Fitting a nanobody to the helical face of an MmcQ-like protein

A surface that mixes charged and oily groups poses a double problem. Charges stripped of water need new polar partners, while hydrocarbon needs a close-fitting cover. The site on this MmcQ-like protein from Burkholderiaceae presented both, with aspartate and arginine near leucine and tyrosine on helices bordered by loops. All structures and binding effects here were predictions from modelled interfaces, and none was measured.

Target sequence: MVQKNDVVDDWRAFCLSMPAAIEDMPFGPEVLVYKVAGKVFALLAWQDEPPRMNLKCEPNLALSLRQEYPSVTGGYHMNKKHWNTVQLDGVIDEETIQDWVRASYDLVYLSLPKKIQQQMLSMTYEV

Starting nanobody: DVQLVESGGGLVQPGGSLRLSCAASESISRINLMAWYRQGPGEQRELVAVIFYTGPTIYADSVKGRFTISRDNAKNMVYLLMSNLRPEDTAVYYCNRVNGTPWGQGTQVTVSS

Co-folded model of the target and the binder:
Amino acid sequence: MVQKNDVVDDWRAFCLSMPAAIEDMPFGPEVLVYKVAGKVFALLAWQDEPPRMNLKCEPNLALSLRQEYPSVTGGYHMNKKHWNTVQLDGVIDEETIQDWVRASYDLVYLSLPKKIQQQMLSMTYEV
Amino acid sequence: DVQLVESGGGLVQPGGSLRLSCAASESISRINLMAWYRQGPGEQRELVAVIFYTGPTIYADSVKGRFTISRDNAKNMVYLLMSNLRPEDTAVYYCNRVNGTPWGQGTQVTVSS
């Protein structure tokens, strides 16, 4: 029996499984924000019905996804060229949305200054 | 735990080439950052190369232009093609996800005339 809180907790754990990811609440507790080195790669509006997630996306792919999936729209309160909003309504399978989170993370990580990228990859930095 | 088995190491002359392989016990297709590391005698383990989920790569300055990391998600493999090897490349080489545990046994690469 999967409840809404279990689904939300699963998405929180997944986002936090990304390397060096942290969770933040810069807009209050209603929106969970996931960052790598201070840059947002995912937002989770867990109290919405259904819950929704904002993810960074390559612009041409972002447009294609909105055309393909009714549950995907331009990023709510985000740059709509680079961000999509995904409804977590069960229509799009979980594995597909996980792939989009992973791709969002890569885009954000690779946009960091090169020095920061290298520092984050060091085996000697503190946990 | 994902078990990792490194292979392909050996003794080569300076300027030689080797291809290292890393077999994982579980799927790596969804792991964002897979990497090769190396540890020379008396040294700390250091990052050599990284490959991202979507394909981009990052290399340590000491190996840029000589080493190529790749991944084959269908075969559950990560590779390191090493060219123009130098004595300072002598080390035990390990693969892992970035910040991952546990470590495999590694594969020894020795570059010597």

Numbering ran sequentially along each chain, without an antibody scheme. In the starting model, the binder's first antigen-binding loop, CDR1, placed Arg30 and Asn32 against target Arg102. CDR2 lay along the helical stretch from target Asp99 to Leu110. The binder's framework Leu47, CDR2 Val50 and Ile58, and CDR3 Val98 gathered around target Leu121. Every mutation was made in the binder, and each variant was compared with the reference, the best design up to that point.

With Tyr53 to Ile in CDR2, the predicted binding outlook was strongly negative. The tyrosine had hydrogen-bonded to target Asp99 and rested against Arg102, while its backbone bonded to Asp106. Isoleucine has neither a hydroxyl nor a flat ring to lay against arginine, which may explain why the variant could not be placed reliably on the target.

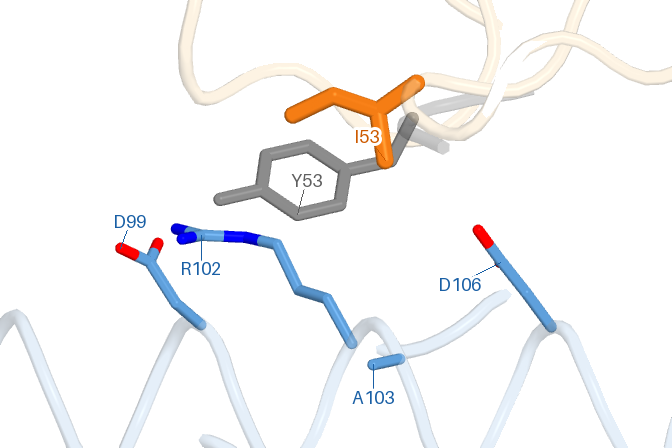
Tyr53 to Ile near target Asp99, Arg102 and Asp106, with the old side chain gray, the new one orange and target residues blue. These views use one predicted model apiece and draw its polar contacts as dashes; a bond that most other predictions lack is treated as absent in the text.

Predicted binding with Pro56 to Phe and Ile58 to Phe worsened sharply. These CDR2 residues had covered target Leu110 and Leu121, respectively, and no dependable complex emerged without them. Phenylalanine is also nonpolar, so bulk or the loss of proline's backbone restraint seemed the likelier trouble, though the mutations were not separated.

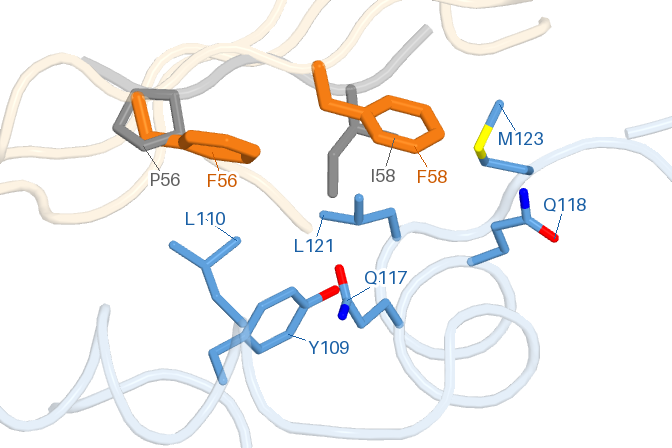
Pro56 to Phe and Ile58 to Phe near target Tyr109, Leu110 and Leu121.

Binding after Thr54 to Asp was predicted to be much weaker. This CDR2 threonine had touched target Ala103 and hydrogen-bonded to Asp106 through both side chain and backbone. Aspartate would replace a donor with a negative charge facing another, a plausible reason that the variant found no settled position.

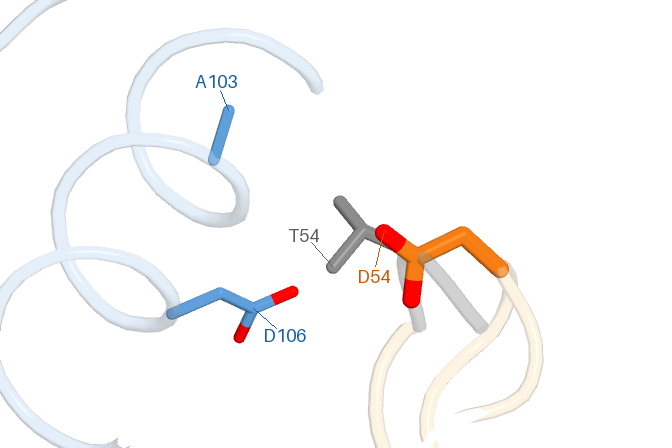
Thr54 to Asp beside target Ala103 and Asp106.

The computed effect of Asn32 to Lys with Val98 to Gly was highly detrimental. The binder's Asn32 had bonded to target Asp106 and the backbone of Arg102, and its Val98 had leaned on target Leu121. Lysine cannot both donate and accept hydrogen bonds as an amide does, and glycine offers no side chain for packing. Either could have left the binding geometry as uncertain as it was.

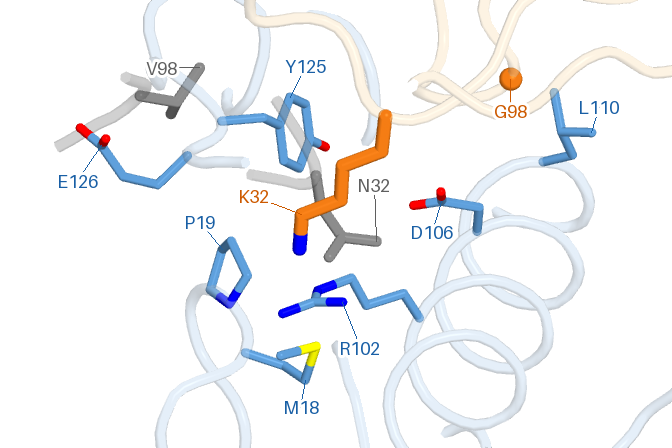
Asn32 to Lys and Val98 to Gly, with target Pro19, Arg102, Asp106 and Tyr125.

Given Arg30 to Tyr and Ile58 to Trp, the variant was expected to fall far short of the reference. Arg30 had formed salt bridges with target Glu95 and Asp99, although it also sat near the like charge of Arg102. The variant removed that charge and put a large ring where Ile58 had met target Leu121. No credible arrangement resulted, and the starting design remained the reference.

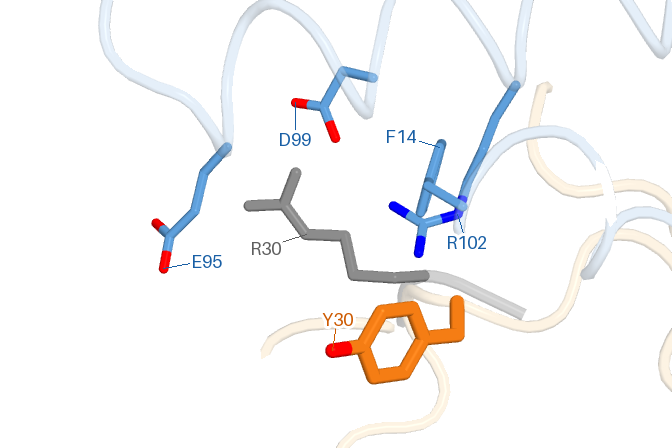
Arg30 to Tyr near target Glu95, Asp99 and Arg102.

For Asn99 to Trp in CDR3, the modelled binding outlook was positive. The asparagine had only grazed target Tyr125, whereas tryptophan packed against Pro19, Ala20, Met120 and Thr124. The binder's Asn32 also gained contact with target Pro19 and Tyr105. The broad indole ring probably helped by covering nonpolar surface at the edge of the site. This variant became the reference.

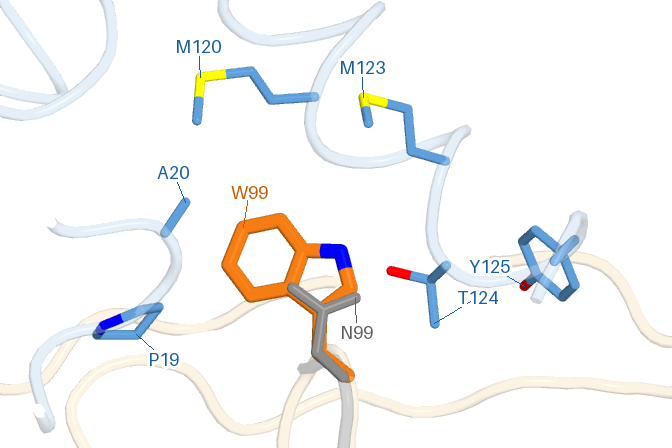
Asn99 to Trp among target Pro19, Ala20, Met120, Thr124 and Tyr125.

Computed binding with Trp99 to Arg worsened. Where the ring had packed broadly, arginine merely brushed target Ala20 and Met120. A flexible, charged chain with no acidic partner was apparently a poor substitute, and Trp99 was kept.

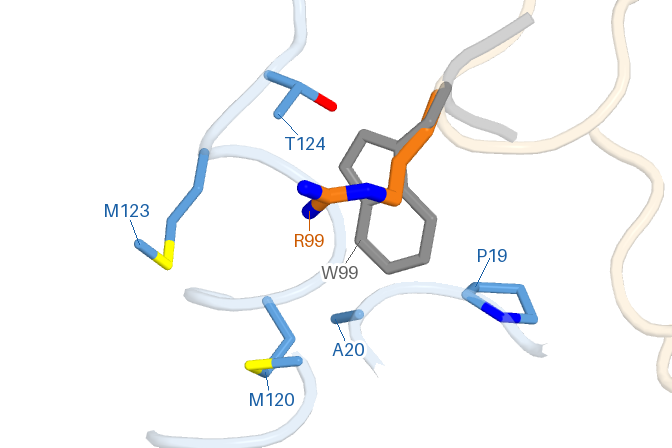
Trp99 to Arg near target Pro19, Ala20, Met120 and Thr124.

Modelled binding after Phe52 to Tyr and Thr54 to Asp was far weaker, with no trustworthy placement. Phe52, in CDR2, had lain against target Asp106, Tyr109 and Leu110, next to Thr54's bonds to Asp106. Since Asp54 alone had already been very damaging, this pair revealed little about the tyrosine.

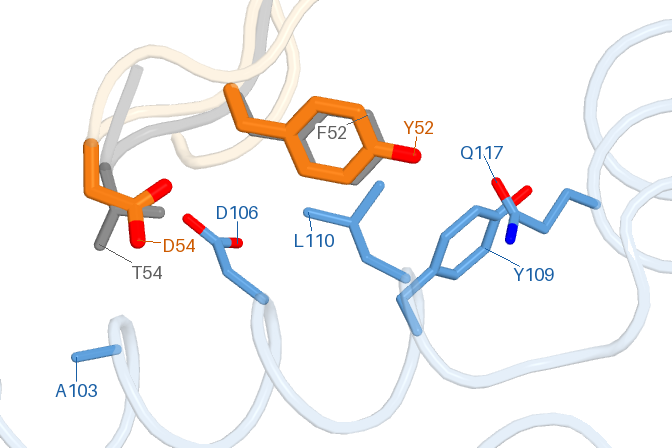
Phe52 to Tyr and Thr54 to Asp, laid onto the earlier design's pose, near target Asp106, Tyr109 and Leu110.

The predicted effect of Ile31 to Ser in CDR1 with Gly100 to Val in CDR3 was favorable. Neither position had held a steady contact, and afterward only Ser31 came near the target, just reaching Pro19. Elsewhere, the binder's Leu33 gained packing on target Tyr105 and its Trp99 on Tyr109 and Leu121, while its Arg30 stopped packing on Arg102. The benefit may have come indirectly, through resettled loops. Both mutations entered the reference.

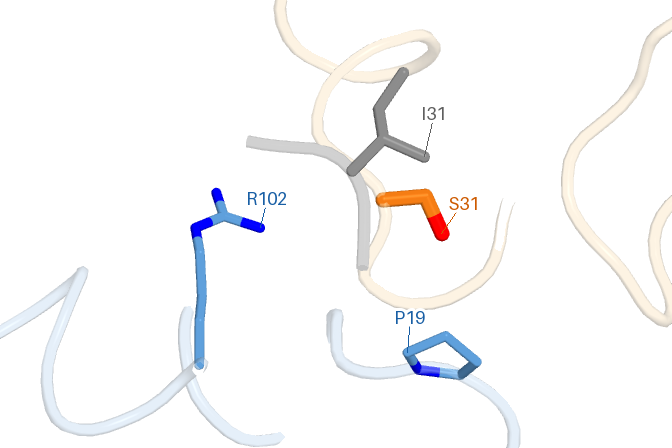
Ile31 to Ser near target Pro19 and Arg102.

Given Leu33 to Phe and Phe52 to Ile, predicted binding fell far below that of the reference. The binder's Leu33 had packed on target Tyr105 and Tyr109, and its Phe52 had shared Tyr109. Moving the aromatic ring between these positions preserved oiliness but yielded no convincing complex, suggesting that shape mattered at one or both.

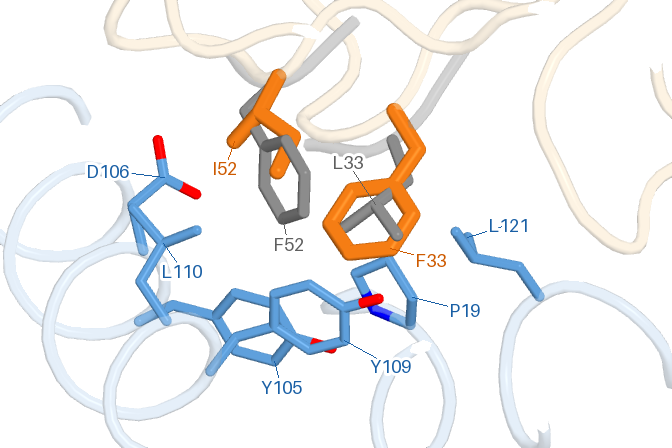
Leu33 to Phe and Phe52 to Ile near target Tyr105, Asp106, Tyr109 and Leu110.

With Ser29 to Phe in CDR1, the computed binding outlook was negative. Neither side chain touched the target consistently, but the binder's Trp99 lost its contact with target Tyr109. The contacts did not explain how that change arose, and Ser29 stayed.

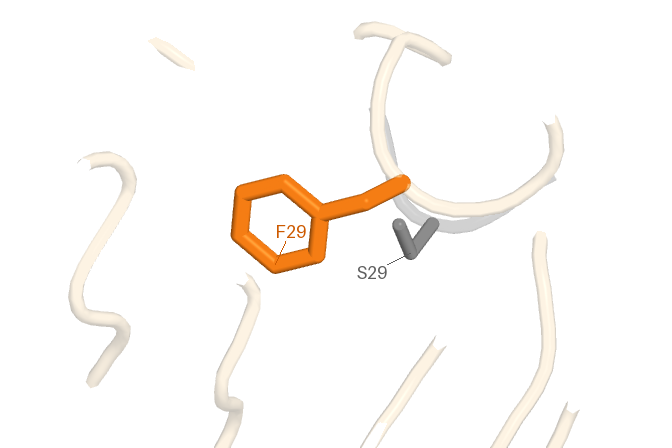
Ser29 to Phe, with no target residue close enough to be drawn.

Predicted binding with Arg30 to His and Phe52 to Gly worsened greatly, and the model could not settle on a pose. In this reference, Arg30 had paired with target Glu95 and bonded through its backbone to Arg102. Histidine is shorter and mostly uncharged, while glycine would strip away the ring covering target Tyr109 and Leu110. Their shares of the loss were unresolved.

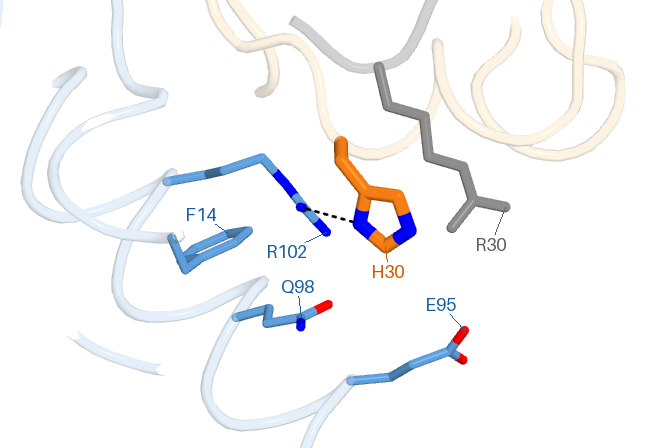
Arg30 to His near target Glu95 and Arg102.

Binding after Arg30 to Ser and Phe52 to Ile was computed to be much weaker, also without a reliable pose. Serine could hardly span the distance to target Glu95, and branched isoleucine would present no flat face to Tyr109 and Leu110. Ile52 had now appeared in two poor variants, which made it suspect without isolating it.

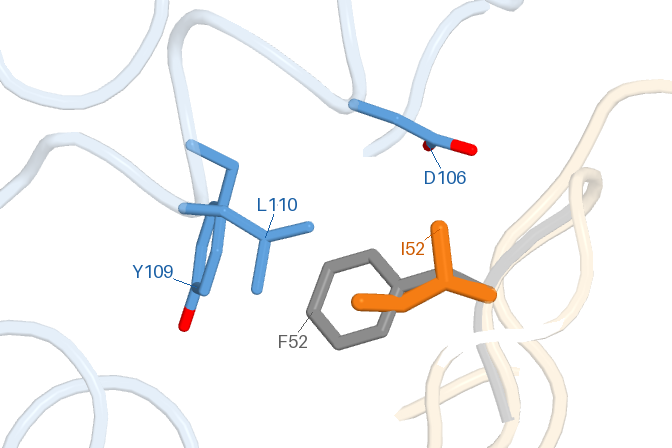
Phe52 to Ile, laid onto the earlier design's pose, beside target Asp106, Tyr109 and Leu110.

The modelled effect of Phe52 to Tyr alone was severely detrimental. One added hydroxyl was enough to turn the packing against target Asp106, Tyr109 and Leu110 into an ill-defined complex. Perhaps the hydroxyl lacked room or would have been buried without a partner. Together with the isoleucine and glycine variants, this suggested a space closely matched to phenylalanine.

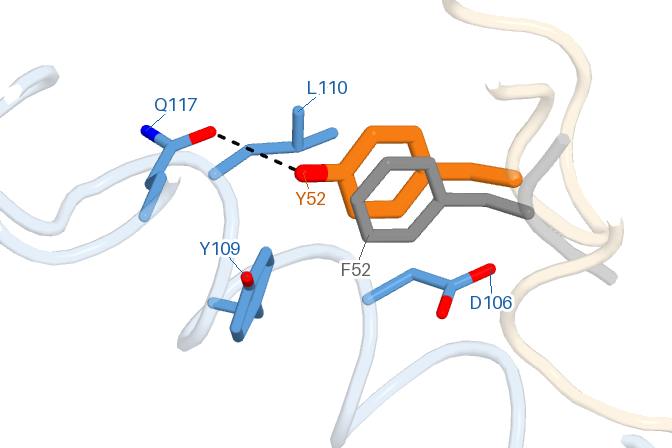
Phe52 to Tyr near target Asp106, Tyr109, Leu110 and Gln117.

Given Arg30 to Tyr and Tyr53 to Lys, the variant was expected to bind far less well than the reference. It gave up Arg30's salt bridge to target Glu95 and Tyr53's ring against Arg102, and its position on the target became uncertain. Lysine might pair with target Asp99, but would also bring positive charge toward Arg102. The earlier result with Ile53 suggested that losing the tyrosine could have sufficed.

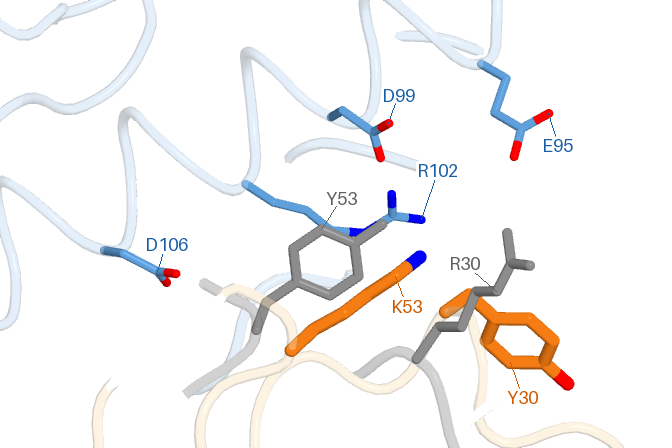
Arg30 to Tyr and Tyr53 to Lys near target Glu95, Asp99, Arg102 and Asp106.

For Asn32 to Ser with Tyr53 to Glu, the predicted binding outlook was very poor. Asn32 had bonded to target Arg102 and Asp106 while touching Pro19 and Tyr105, a span that serine might not cover. Glutamate would put an acid where Tyr53 had bonded to target Asp99. No stable placement was found, so nonpolar, basic and acidic replacements for Tyr53 had all accompanied large losses.

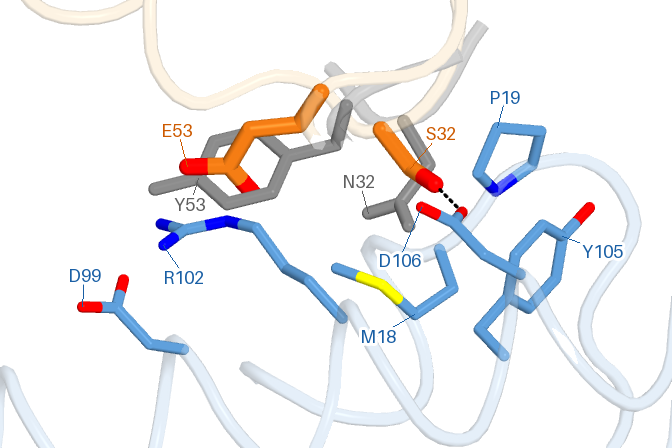
Asn32 to Ser and Tyr53 to Glu near target Asp99, Arg102, Tyr105 and Asp106.

Modelled binding with Leu33 to Tyr and Trp99 to Ala worsened markedly. Tyr33 kept contact with target Tyr109, lost Tyr105 and reached Pro19 and Leu121. Trp99 had packed widely and hydrogen-bonded to the backbone of target Met120, whereas alanine only skimmed Met123, Thr124 and Tyr125. A methyl group could probably replace neither the packing nor the bond, though Tyr33 may also have contributed.

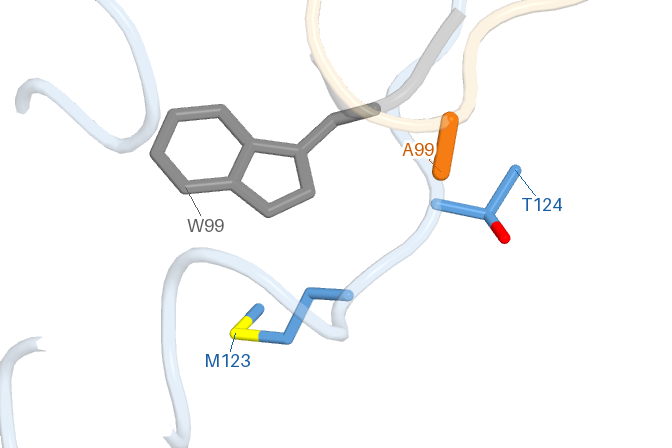
Trp99 to Ala, with the old binder laid onto the new pose, near target Met123 and Thr124.

Binding after Arg30 to Trp and Trp99 to Asn was predicted to be stronger. Trp30 gave up the salt bridge to target Glu95 and made no lasting contact. The restored Asn99 kept a hydrogen bond to the backbone of target Met120 and now packed on Met123 and Tyr125. The binder's Asn32 gained a bond to target Arg102 but left Pro19, and its Leu33 left Tyr105. Removing a positive charge near Arg102 may have helped, but neither mutation could be credited alone. Both were carried forward, and Arg30 had evidently been dispensable in this setting.

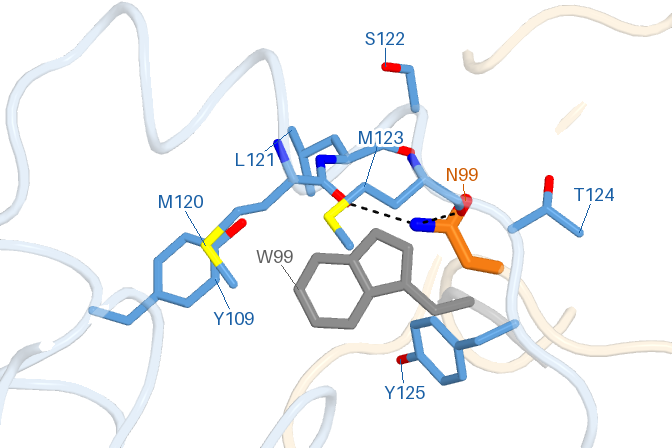
Trp99 to Asn near target Met120, Met123, Thr124 and Tyr125.

The computed effect of Val100 to Gly was about neutral. Valine had made only glancing contact with target Tyr125, and glycine made no steady contact. The reference kept Val100. This hinted that Ser31 had mattered more in their earlier joint gain, although the surrounding sequence had since changed.

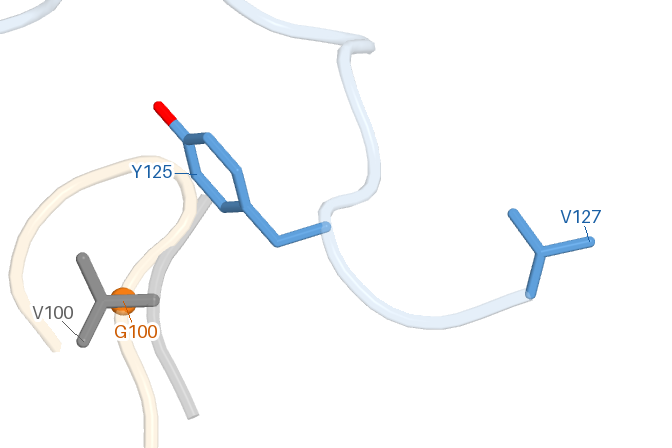
Val100 to Gly near target Tyr125 and Val127.

The best design overall differed from the start by Arg30 to Trp, Ile31 to Ser and Gly100 to Val. It was predicted to bind far better, with a confidently modelled interface. None of those three residues held a firm target contact, so direct contacts explained the gain only in part.

Best design: DVQLVESGGGLVQPGGSLRLSCAASESISWSNLMAWYRQGPGEQRELVAVIFYTGPTIYADSVKGRFTISRDNAKNMVYLLMSNLRPEDTAVYYCNRVNVTPWGQGTQVTVSS

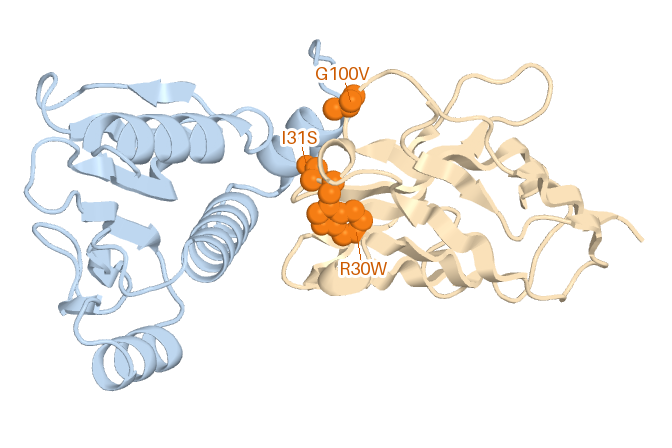
The whole final complex, with the target pale blue, the binder pale orange and side chains that differ from the start as orange spheres.

The predictions favored a binder that met the target's Asp99, Arg102 and Asp106 with neutral hydrogen-bonding groups: an amide at binder position 32, tyrosine at 53 and threonine at 54. Target Tyr109 and Leu110 suited closely fitted nonpolar side chains, above all the binder's Phe52, flanked by Leu33 and Pro56. Target Leu121 was covered by the binder's aliphatic Leu47, Val50, Ile58 and Val98, although these were changed only in pairs with other mutations or not at all. At binder position 99, tryptophan and asparagine could each combine packing with a bond to the backbone of target Met120, and the better choice appeared to depend on the rest of the sequence.

The predictions argued against an acid facing target Asp106, any tested replacement of the binder's Phe52 or Tyr53, phenylalanine at 29 and arginine at 99. Less certainly, they disfavored larger rings at 33, 56 and 58 and alanine at 99. They favored keeping the CDR2 core intact and seeking gains at its margins, in CDR1 and CDR3.